# Reading an antibody interface with a TIGR00268 family protein

The target, a TIGR00268 family protein from Poribacteria bacterium (possibly one domain of it): MGMETEISPLEQAKVLLKDFNIDGASLFDHLPVLRIQVSESQFSRVMELRSELVEKLKPTGFRFISLDLDTPQ

The starting antibody Fv: VH: EVQLVESGGGLVQPGGSLRLSCAASGFTVRNFTIHWVRQAPGKGLEWVASINLKYGRISYADSVKGRFTISADTSKNTAYLQMNSLRAEDTAVYYCARVGDKDEDTGDWILGLAYWGQGTLVTVSS VL: DIQMTQSPSSLSASVGDRVTITCRASQSILRFLAWYQQKPGKAPKLLIYSASTLQSGVPSRFSGSRSGTDFTLTISSLQPEDFATYYCQQALNLSSPKTFGQGTKVEIK

The target site includes a loop near the N-terminus (Gly2 and Glu4 through Ser8) and two helical patches. One runs from Pro9 to Phe20, and the other includes Glu52, Lys56, Pro59 and Thr60. The heavy chain mainly faces the loop, and the light chain faces the helices.

All structures and binding effects here are computed predictions, and none has been measured. Numbering is sequential along each chain rather than Kabat-style. Antibody residues are labelled heavy or light, and unlabelled residues belong to the target. Each variant is built on the incumbent, the best design so far, and compared with it.

## Heavy Y55H and light L94S

Heavy Tyr55 in CDR-H2 rests on target Pro9, while light Leu94 in CDR-L3 grazes Gln12. Per the model, this pair probably impairs recognition of the target.

Heavy His55 still meets Pro9, and light Ser94 hydrogen-bonds to Glu6 and Gln12, but heavy Val99 leaves Glu6. The new bonds may not repay the loss of nonpolar surface.

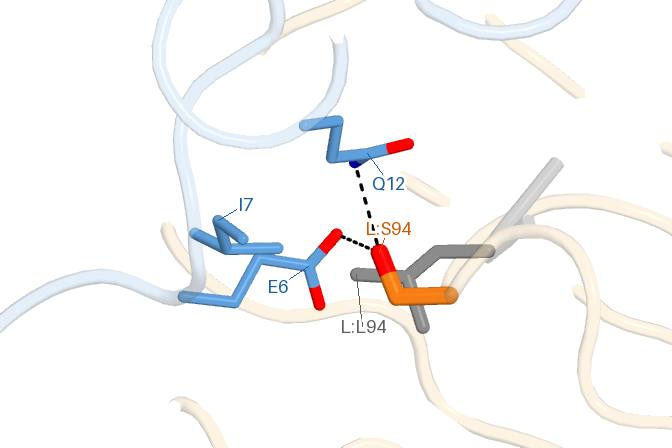
Light L94S beside target Glu6, Ile7 and Gln12, with the old side chain gray, the new one orange and target residues blue. Dashes in these pictures mark polar contacts in a single prediction; the text follows the consensus of the predictions, so the two can differ.

## Heavy T33N and heavy V99R

Heavy Thr33 in CDR-H1 hydrogen-bonds to target Glu6 through side chain and backbone, and heavy Val99 in CDR-H3 lies against the same glutamate. The variant is predicted to bind less tightly than the incumbent.

The model cannot place it reliably. Arginine suits glutamate by charge, but these larger side chains may crowd a closely fitted spot.

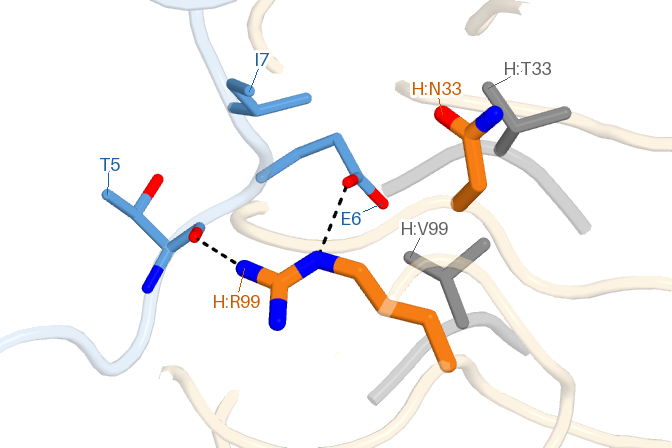
Heavy V99R and T33N near target Thr5, Glu6 and Ile7.

## Heavy W109Q and light S95K

Heavy Trp109 in CDR-H3 covers target Glu6, Ile7 and Glu11, whereas light Ser95 in CDR-L3 only brushes Pro59. In the prediction, this variant looks like a far worse binder than the incumbent.

No dependable pose emerges. Losing the broad aromatic face is a plausible cause, although the added lysine could contribute.

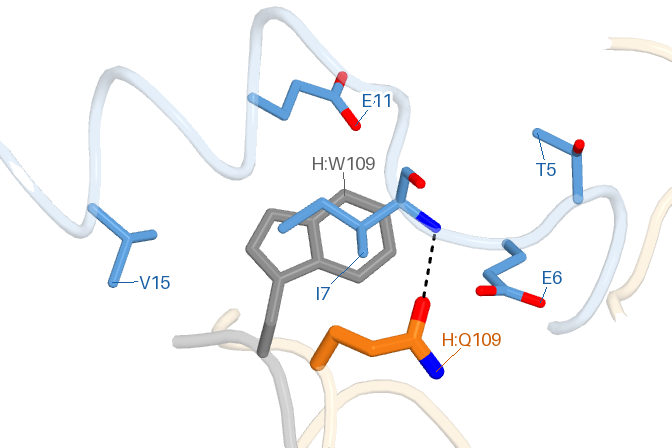
Heavy W109Q near target Glu6, Ile7 and Glu11.

## Heavy F32M and light L94S

Heavy Phe32 in CDR-H1 lies along target Glu4, Thr5 and Glu6, and light Leu94 skims Gln12. The model suggests that these substitutions impair recognition.

Heavy Met32 keeps the same neighbours, light Ser94 stays marginal, and light Asn93 gains a hydrogen bond to Gln12. However, heavy Asn31 loses its backbone bond to Thr5, and heavy Val99 and Leu111 lose their packing. Flexible methionine may brace this region less well, though L94S appears in both weaker variants that I can compare structurally so far.

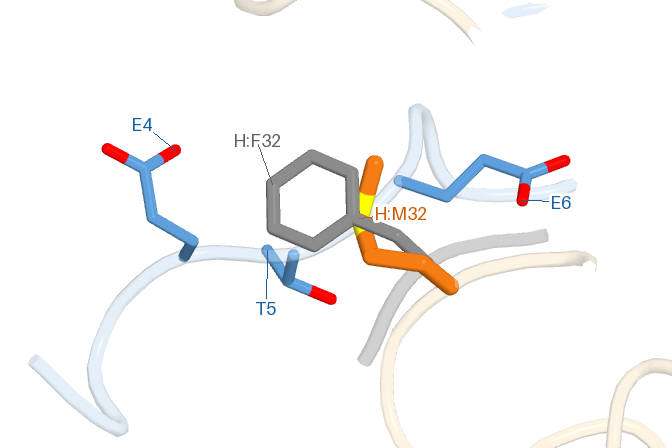
Heavy F32M against target Glu4, Thr5 and Glu6.

## Heavy R57V and light R31K

Heavy Arg57 in CDR-H2 hydrogen-bonds to the backbone of target Thr60. Light Arg31 in CDR-L1 lies against Asp19 and forms a salt bridge with it. The modelled complex binds less tightly than the incumbent's.

Heavy Val57 has no lasting contact, and light Lys31 touches Asp19 without the bridge. Keeping a charge does not guarantee keeping its pairing, but whether these losses cause the decline is unclear.

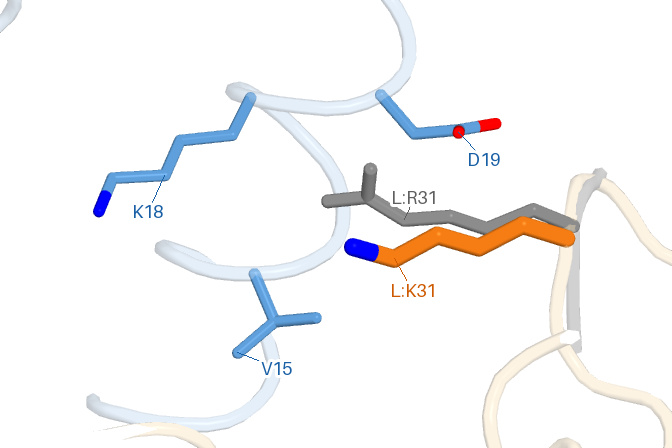
Light R31K near target Val15, Lys18 and Asp19.

## Light N93S and light L94D

Light Asn93 and Leu94, neighbours in CDR-L3, each make glancing contact with target Gln12. The variant looks like a worse binder in the model.

Light Ser93 remains peripheral and light Asp94 finds no stable partner. Heavy Lys54 loses its hydrogen bond to Thr5, and heavy Val99 leaves Glu6. An unpaired carboxylate may be unwelcome beside this acidic site.

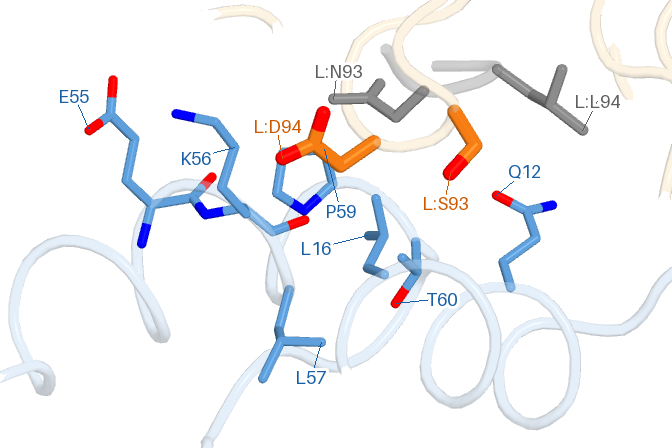
Light L94D and N93S near target Gln12, Lys56 and Pro59, with the old binder laid onto the new pose.

## Heavy Y55K and light F32A

Heavy Tyr55 sits on target Pro9, and light Phe32 in CDR-L1 covers Val15 and Leu16. Per the model, the pair probably impairs recognition severely.

The variant has no trustworthy pose. Both substitutions remove a ring from a nonpolar part of the helix, so lost hydrophobic packing is a likely reason, with the blame undivided.

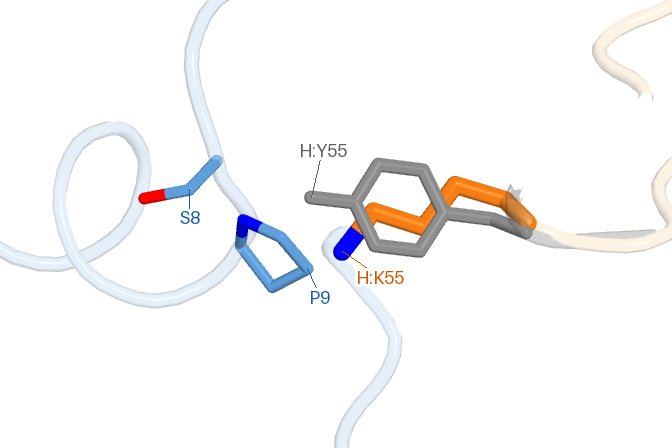
Heavy Y55K near target Ser8 and Pro9, with the variant laid onto the earlier design's pose.

## Light L30R and light N93H

Light Leu30 in CDR-L1 contacts target Asp19, Phe20 and Lys56, while light Asn93 hardly reaches Gln12. This complex is predicted to bind more tightly, and the variant becomes the incumbent.

Light Arg30 still lies on Phe20, but now forms salt bridges with Asp19 and Glu52 and hydrogen-bonds to the Asp19 backbone. Light His93 packs against Lys56 and Pro59 and bonds to the Lys56 backbone. Light Phe32 extends to Asp19, although framework light Arg66 gives up its bridge there and heavy Val99 leaves Glu6. Arginine's greasy stem and charged tip seem well matched to an aromatic ring flanked by acids, but histidine may share the credit.

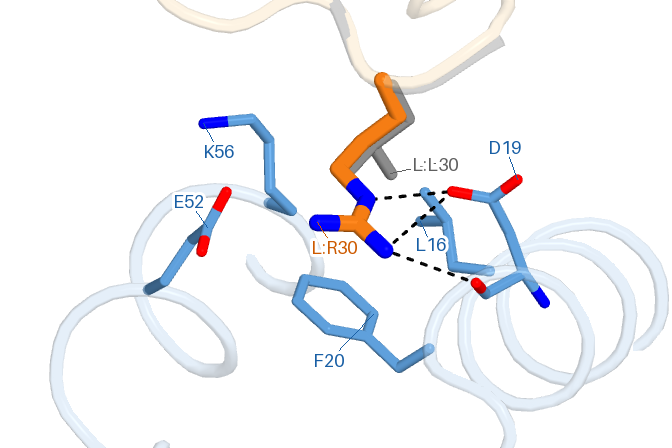
Light L30R among target Asp19, Phe20, Glu52 and Lys56.

## Heavy L111K and light R31K

In the new incumbent, heavy Leu111 in CDR-H3 just grazes target Ile7, and light Arg31 retains its bridge to Asp19. The variant looks like a far worse binder in the prediction.

Its pose is too uncertain to read. The earlier variant with R31K declined less, so I suspect the charge introduced beside nonpolar Ile7, though the backgrounds differ.

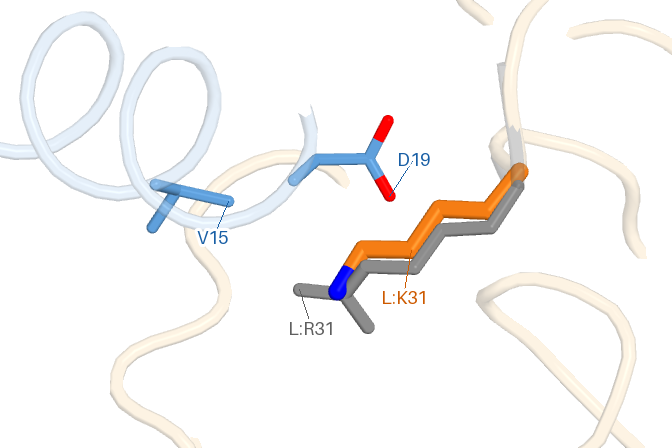
Light R31K near target Val15 and Asp19, with the variant laid onto the earlier design's pose.

## Heavy R57E and light R31L

Heavy Arg57 bonds to the target Thr60 backbone, and light Arg31 pairs with Asp19. Per the model, these substitutions probably leave recognition intact, and the incumbent stays.

Heavy Glu57 engages nothing consistently, while light Leu31 packs on Val15 and Asp19. Heavy Val99, heavy Trp109 and light Arg30 gain packing, as heavy Asn52 and light His93 lose hydrogen bonds and light Phe32 leaves Asp19. Neither replaced arginine seems essential here, perhaps because new packing compensates.

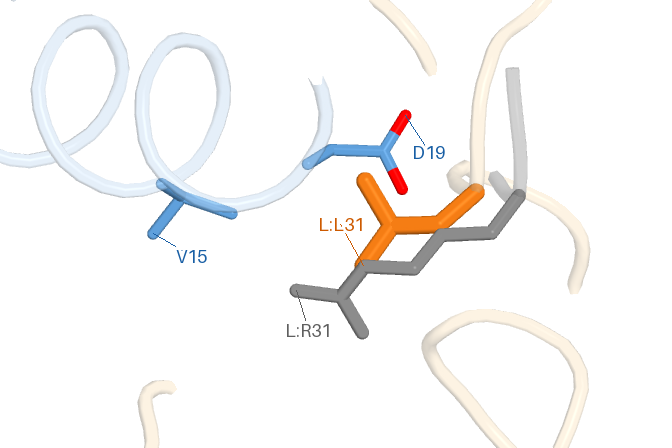
Light R31L beside target Val15 and Asp19.

## Heavy W109Y and light H93F

Heavy Trp109 now covers target Glu6 and Ile7. Light His93 contacts Lys56 and Pro59 and bonds to the Lys56 backbone. The complex is predicted to bind about as tightly as the incumbent's, so neither substitution is kept.

Heavy Tyr109 spreads over Met3, Ile7, Glu11 and Val15, and heavy Val99 returns to Glu6. Light Phe93 merely brushes Gln12. Another aromatic seems acceptable at heavy 109, though gains there could mask a loss at light 93.

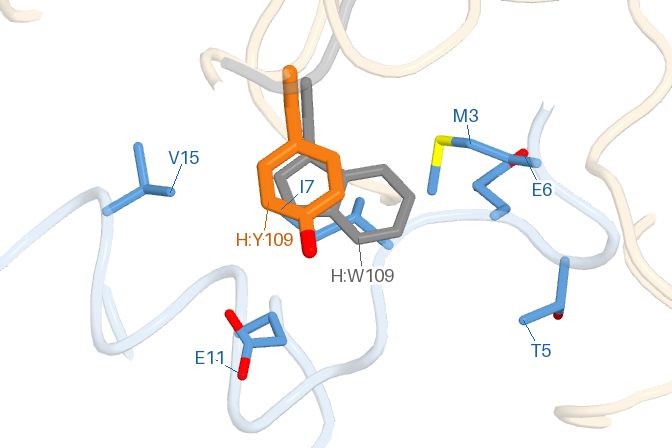
Heavy W109Y near target Met3, Ile7, Glu11 and Val15.

## Heavy N31T and light R30Y

Heavy Asn31 in CDR-H1 hydrogen-bonds along target Glu4, Thr5 and Glu6, largely through backbone atoms. Light Arg30 bridges Asp19 and Glu52 over Phe20. The modelled variant looks like a far worse binder.

Heavy Thr31 preserves the old contacts. Light Tyr30 packs on Asp19, Phe20 and Lys56 and hydrogen-bonds to Glu52, but cannot form salt bridges. Light Ser28 loses its bond to Glu52, while light Gln27 gains one to Lys56. The missing charge is the likeliest culprit.

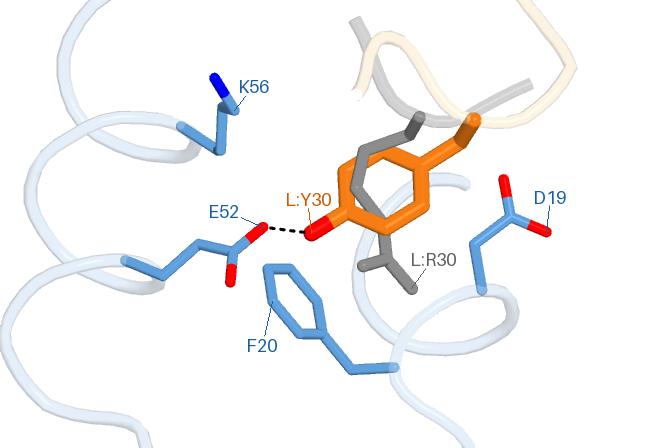
Light R30Y among target Asp19, Phe20, Glu52 and Lys56.

## Heavy L111I and light R30L

Heavy Leu111 sits at the edge of target Ile7, and light Arg30 pairs with Asp19 and Glu52. The model indicates that this combination probably impairs recognition.

Heavy Ile111 only skims Val15. Light Leu30 resumes its original packing and light Arg66 regains Asp19, but light Phe32 leaves Asp19 and heavy Asn31 loses its bond to Glu4. Since light His93 is still present, this hints that the arginine contributed to the earlier gain.

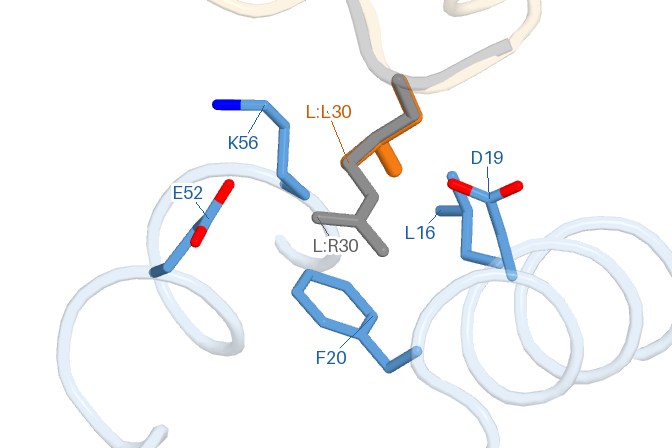
Light R30L near target Asp19, Phe20, Glu52 and Lys56.

## Light S28G and light F32I

Light Ser28 in CDR-L1 hydrogen-bonds to target Glu52 and, through its backbone, to Lys56. Light Phe32 spans Val15, Leu16 and Asp19. Predicted binding is far weaker than the incumbent's.

Light Gly28 keeps only the backbone bond, and light Ile32 scarcely reaches Val15. Light Arg31 adds a backbone bond to Asp19. Together with the F32A variant, this suggests the patch needs a broad ring, though the lost hydroxyl may matter too.

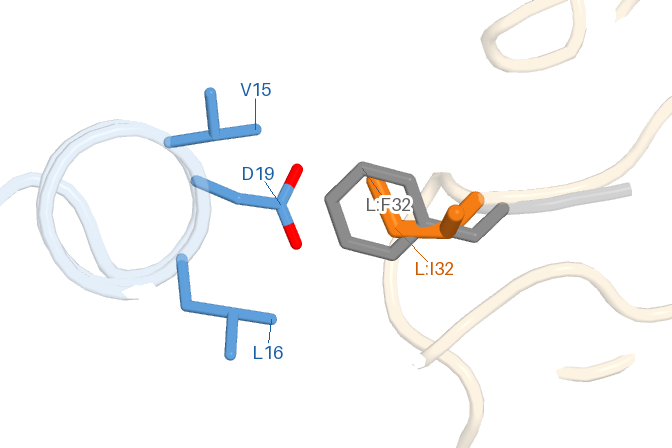
Light F32I near target Val15, Leu16 and Asp19.

## Heavy G26I and light S28I

Heavy Gly26 in CDR-H1 has no regular target contact, while light Ser28 bonds to Glu52 and Lys56. In the model, this variant looks like a worse binder.

Heavy Ile26 stays clear of the target, and light Ile28 retains only the backbone bond to Lys56. Losing the hydroxyl again may be costly, but replacing glycine could also strain the heavy-chain loop.

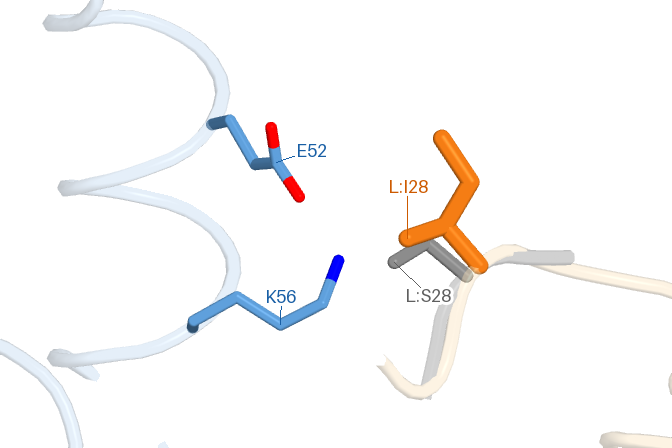
Light S28I beside target Glu52 and Lys56.

## Heavy G26I and light R30Y

Heavy Gly26 lies away from the target, and light Arg30 links Asp19 and Glu52. Per the model, the pair probably impairs recognition.

Heavy Ile26 again contacts nothing steadily. Light Tyr30 repeats its earlier arrangement, with light Gln27 gaining Lys56 and light Ser28 losing Glu52. Light Arg31 and Phe32 also stop packing on Asp19. A repeat decline with a different partner substitution strengthens the case for arginine.

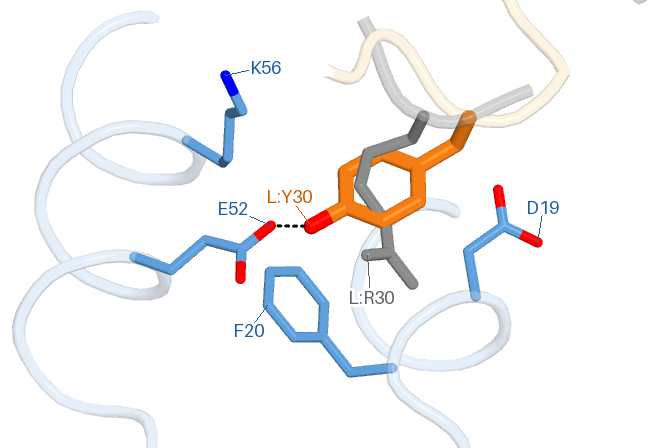
Light R30Y near target Asp19, Phe20, Glu52 and Lys56.

## Heavy T33K and heavy D101N

Heavy Thr33 holds target Glu6 by side chain and backbone. Heavy Asp101 in CDR-H3 has no persistent contact, though it began close to the like-charged Glu4. The complex is computed to bind less tightly than the incumbent's.

Heavy Asn101 settles against Glu4, and heavy Val99 and Trp109 gain packing. However, heavy Lys33 keeps only the backbone bond to Glu6, and heavy Asn52 loses its bond there too. Glu6 seems to prefer short, well-placed donors to a long positive side chain.

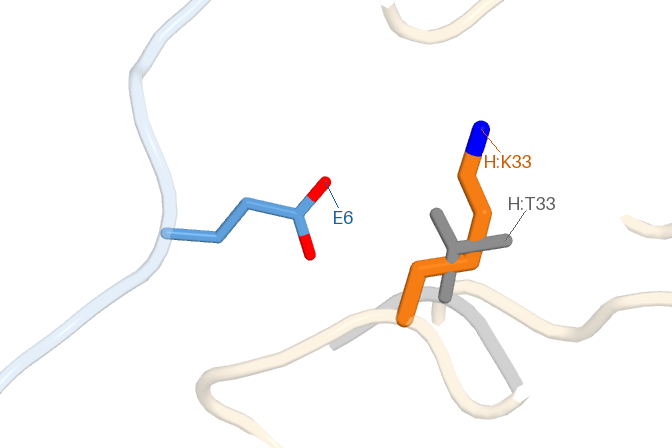
Heavy T33K beside target Glu6.

## Heavy D101V and light Q27N

Heavy Asp101 lacks a steady partner, and light Gln27 in CDR-L1 faintly touches target Glu55. The variant looks like a better binder in the prediction and becomes the incumbent.

Heavy Val101 packs against Glu4, and heavy Val99 regains Glu6, although heavy Asn31 loses its bond to the Glu4 backbone. Light Asn27 makes no lasting contact. Removing a negative charge near the acidic loop plausibly helps, but neither substitution is tested alone.

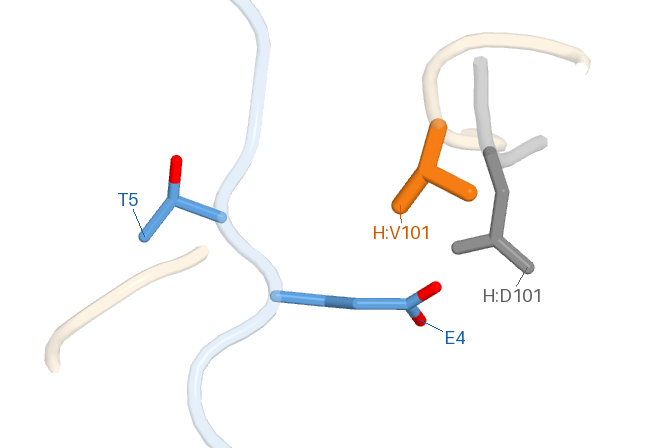
Heavy D101V beside target Glu4 and Thr5.

## What this target wants

The best design carries heavy D101V with light Q27N, L30R and N93H. It is predicted to bind far better than the start, with moderate confidence in the modelled interface.

Its sequence: VH: EVQLVESGGGLVQPGGSLRLSCAASGFTVRNFTIHWVRQAPGKGLEWVASINLKYGRISYADSVKGRFTISADTSKNTAYLQMNSLRAEDTAVYYCARVGVKDEDTGDWILGLAYWGQGTLVTVSS VL: DIQMTQSPSSLSASVGDRVTITCRASNSIRRFLAWYQQKPGKAPKLLIYSASTLQSGVPSRFSGSRSGTDFTLTISSLQPEDFATYYCQQALHLSSPKTFGQGTKVEIK

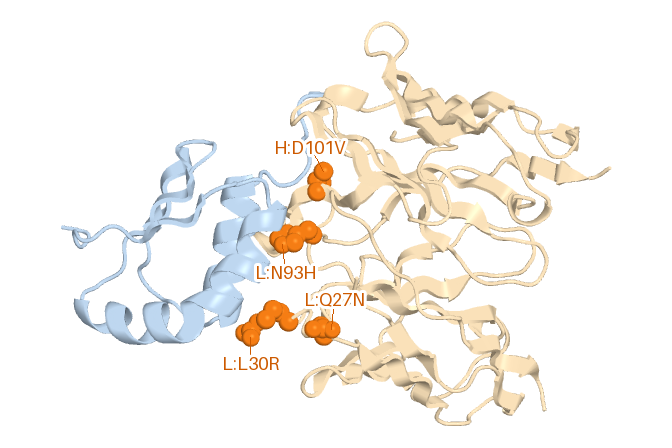
The whole final complex, with the target pale blue, the binder pale orange and side chains that differ from the start as orange spheres.

Along the target's acidic loop, the predictions favor threonine at heavy 33 for hydrogen bonding to Glu6, supported by heavy Asn31, Phe32 and compact Val99. They also favor valine over aspartate at heavy 101, an aromatic at heavy 109 and leucine at heavy 111 beside Ile7.

On the helices, the clearest preferences are arginine at light 30 for Asp19, Phe20 and Glu52, and phenylalanine at light 32 over Val15 and Leu16. Light Ser28, light His93 and heavy Tyr55 seem worth keeping, while light 31 and heavy 57 allow some change.

The predictions disfavor stripping aromatic rings, crowding Glu6 with long basic side chains, putting charge beside Ile7 and making light 94 polar. Every substitution was tried in a pair, so these position-by-position preferences remain inferences.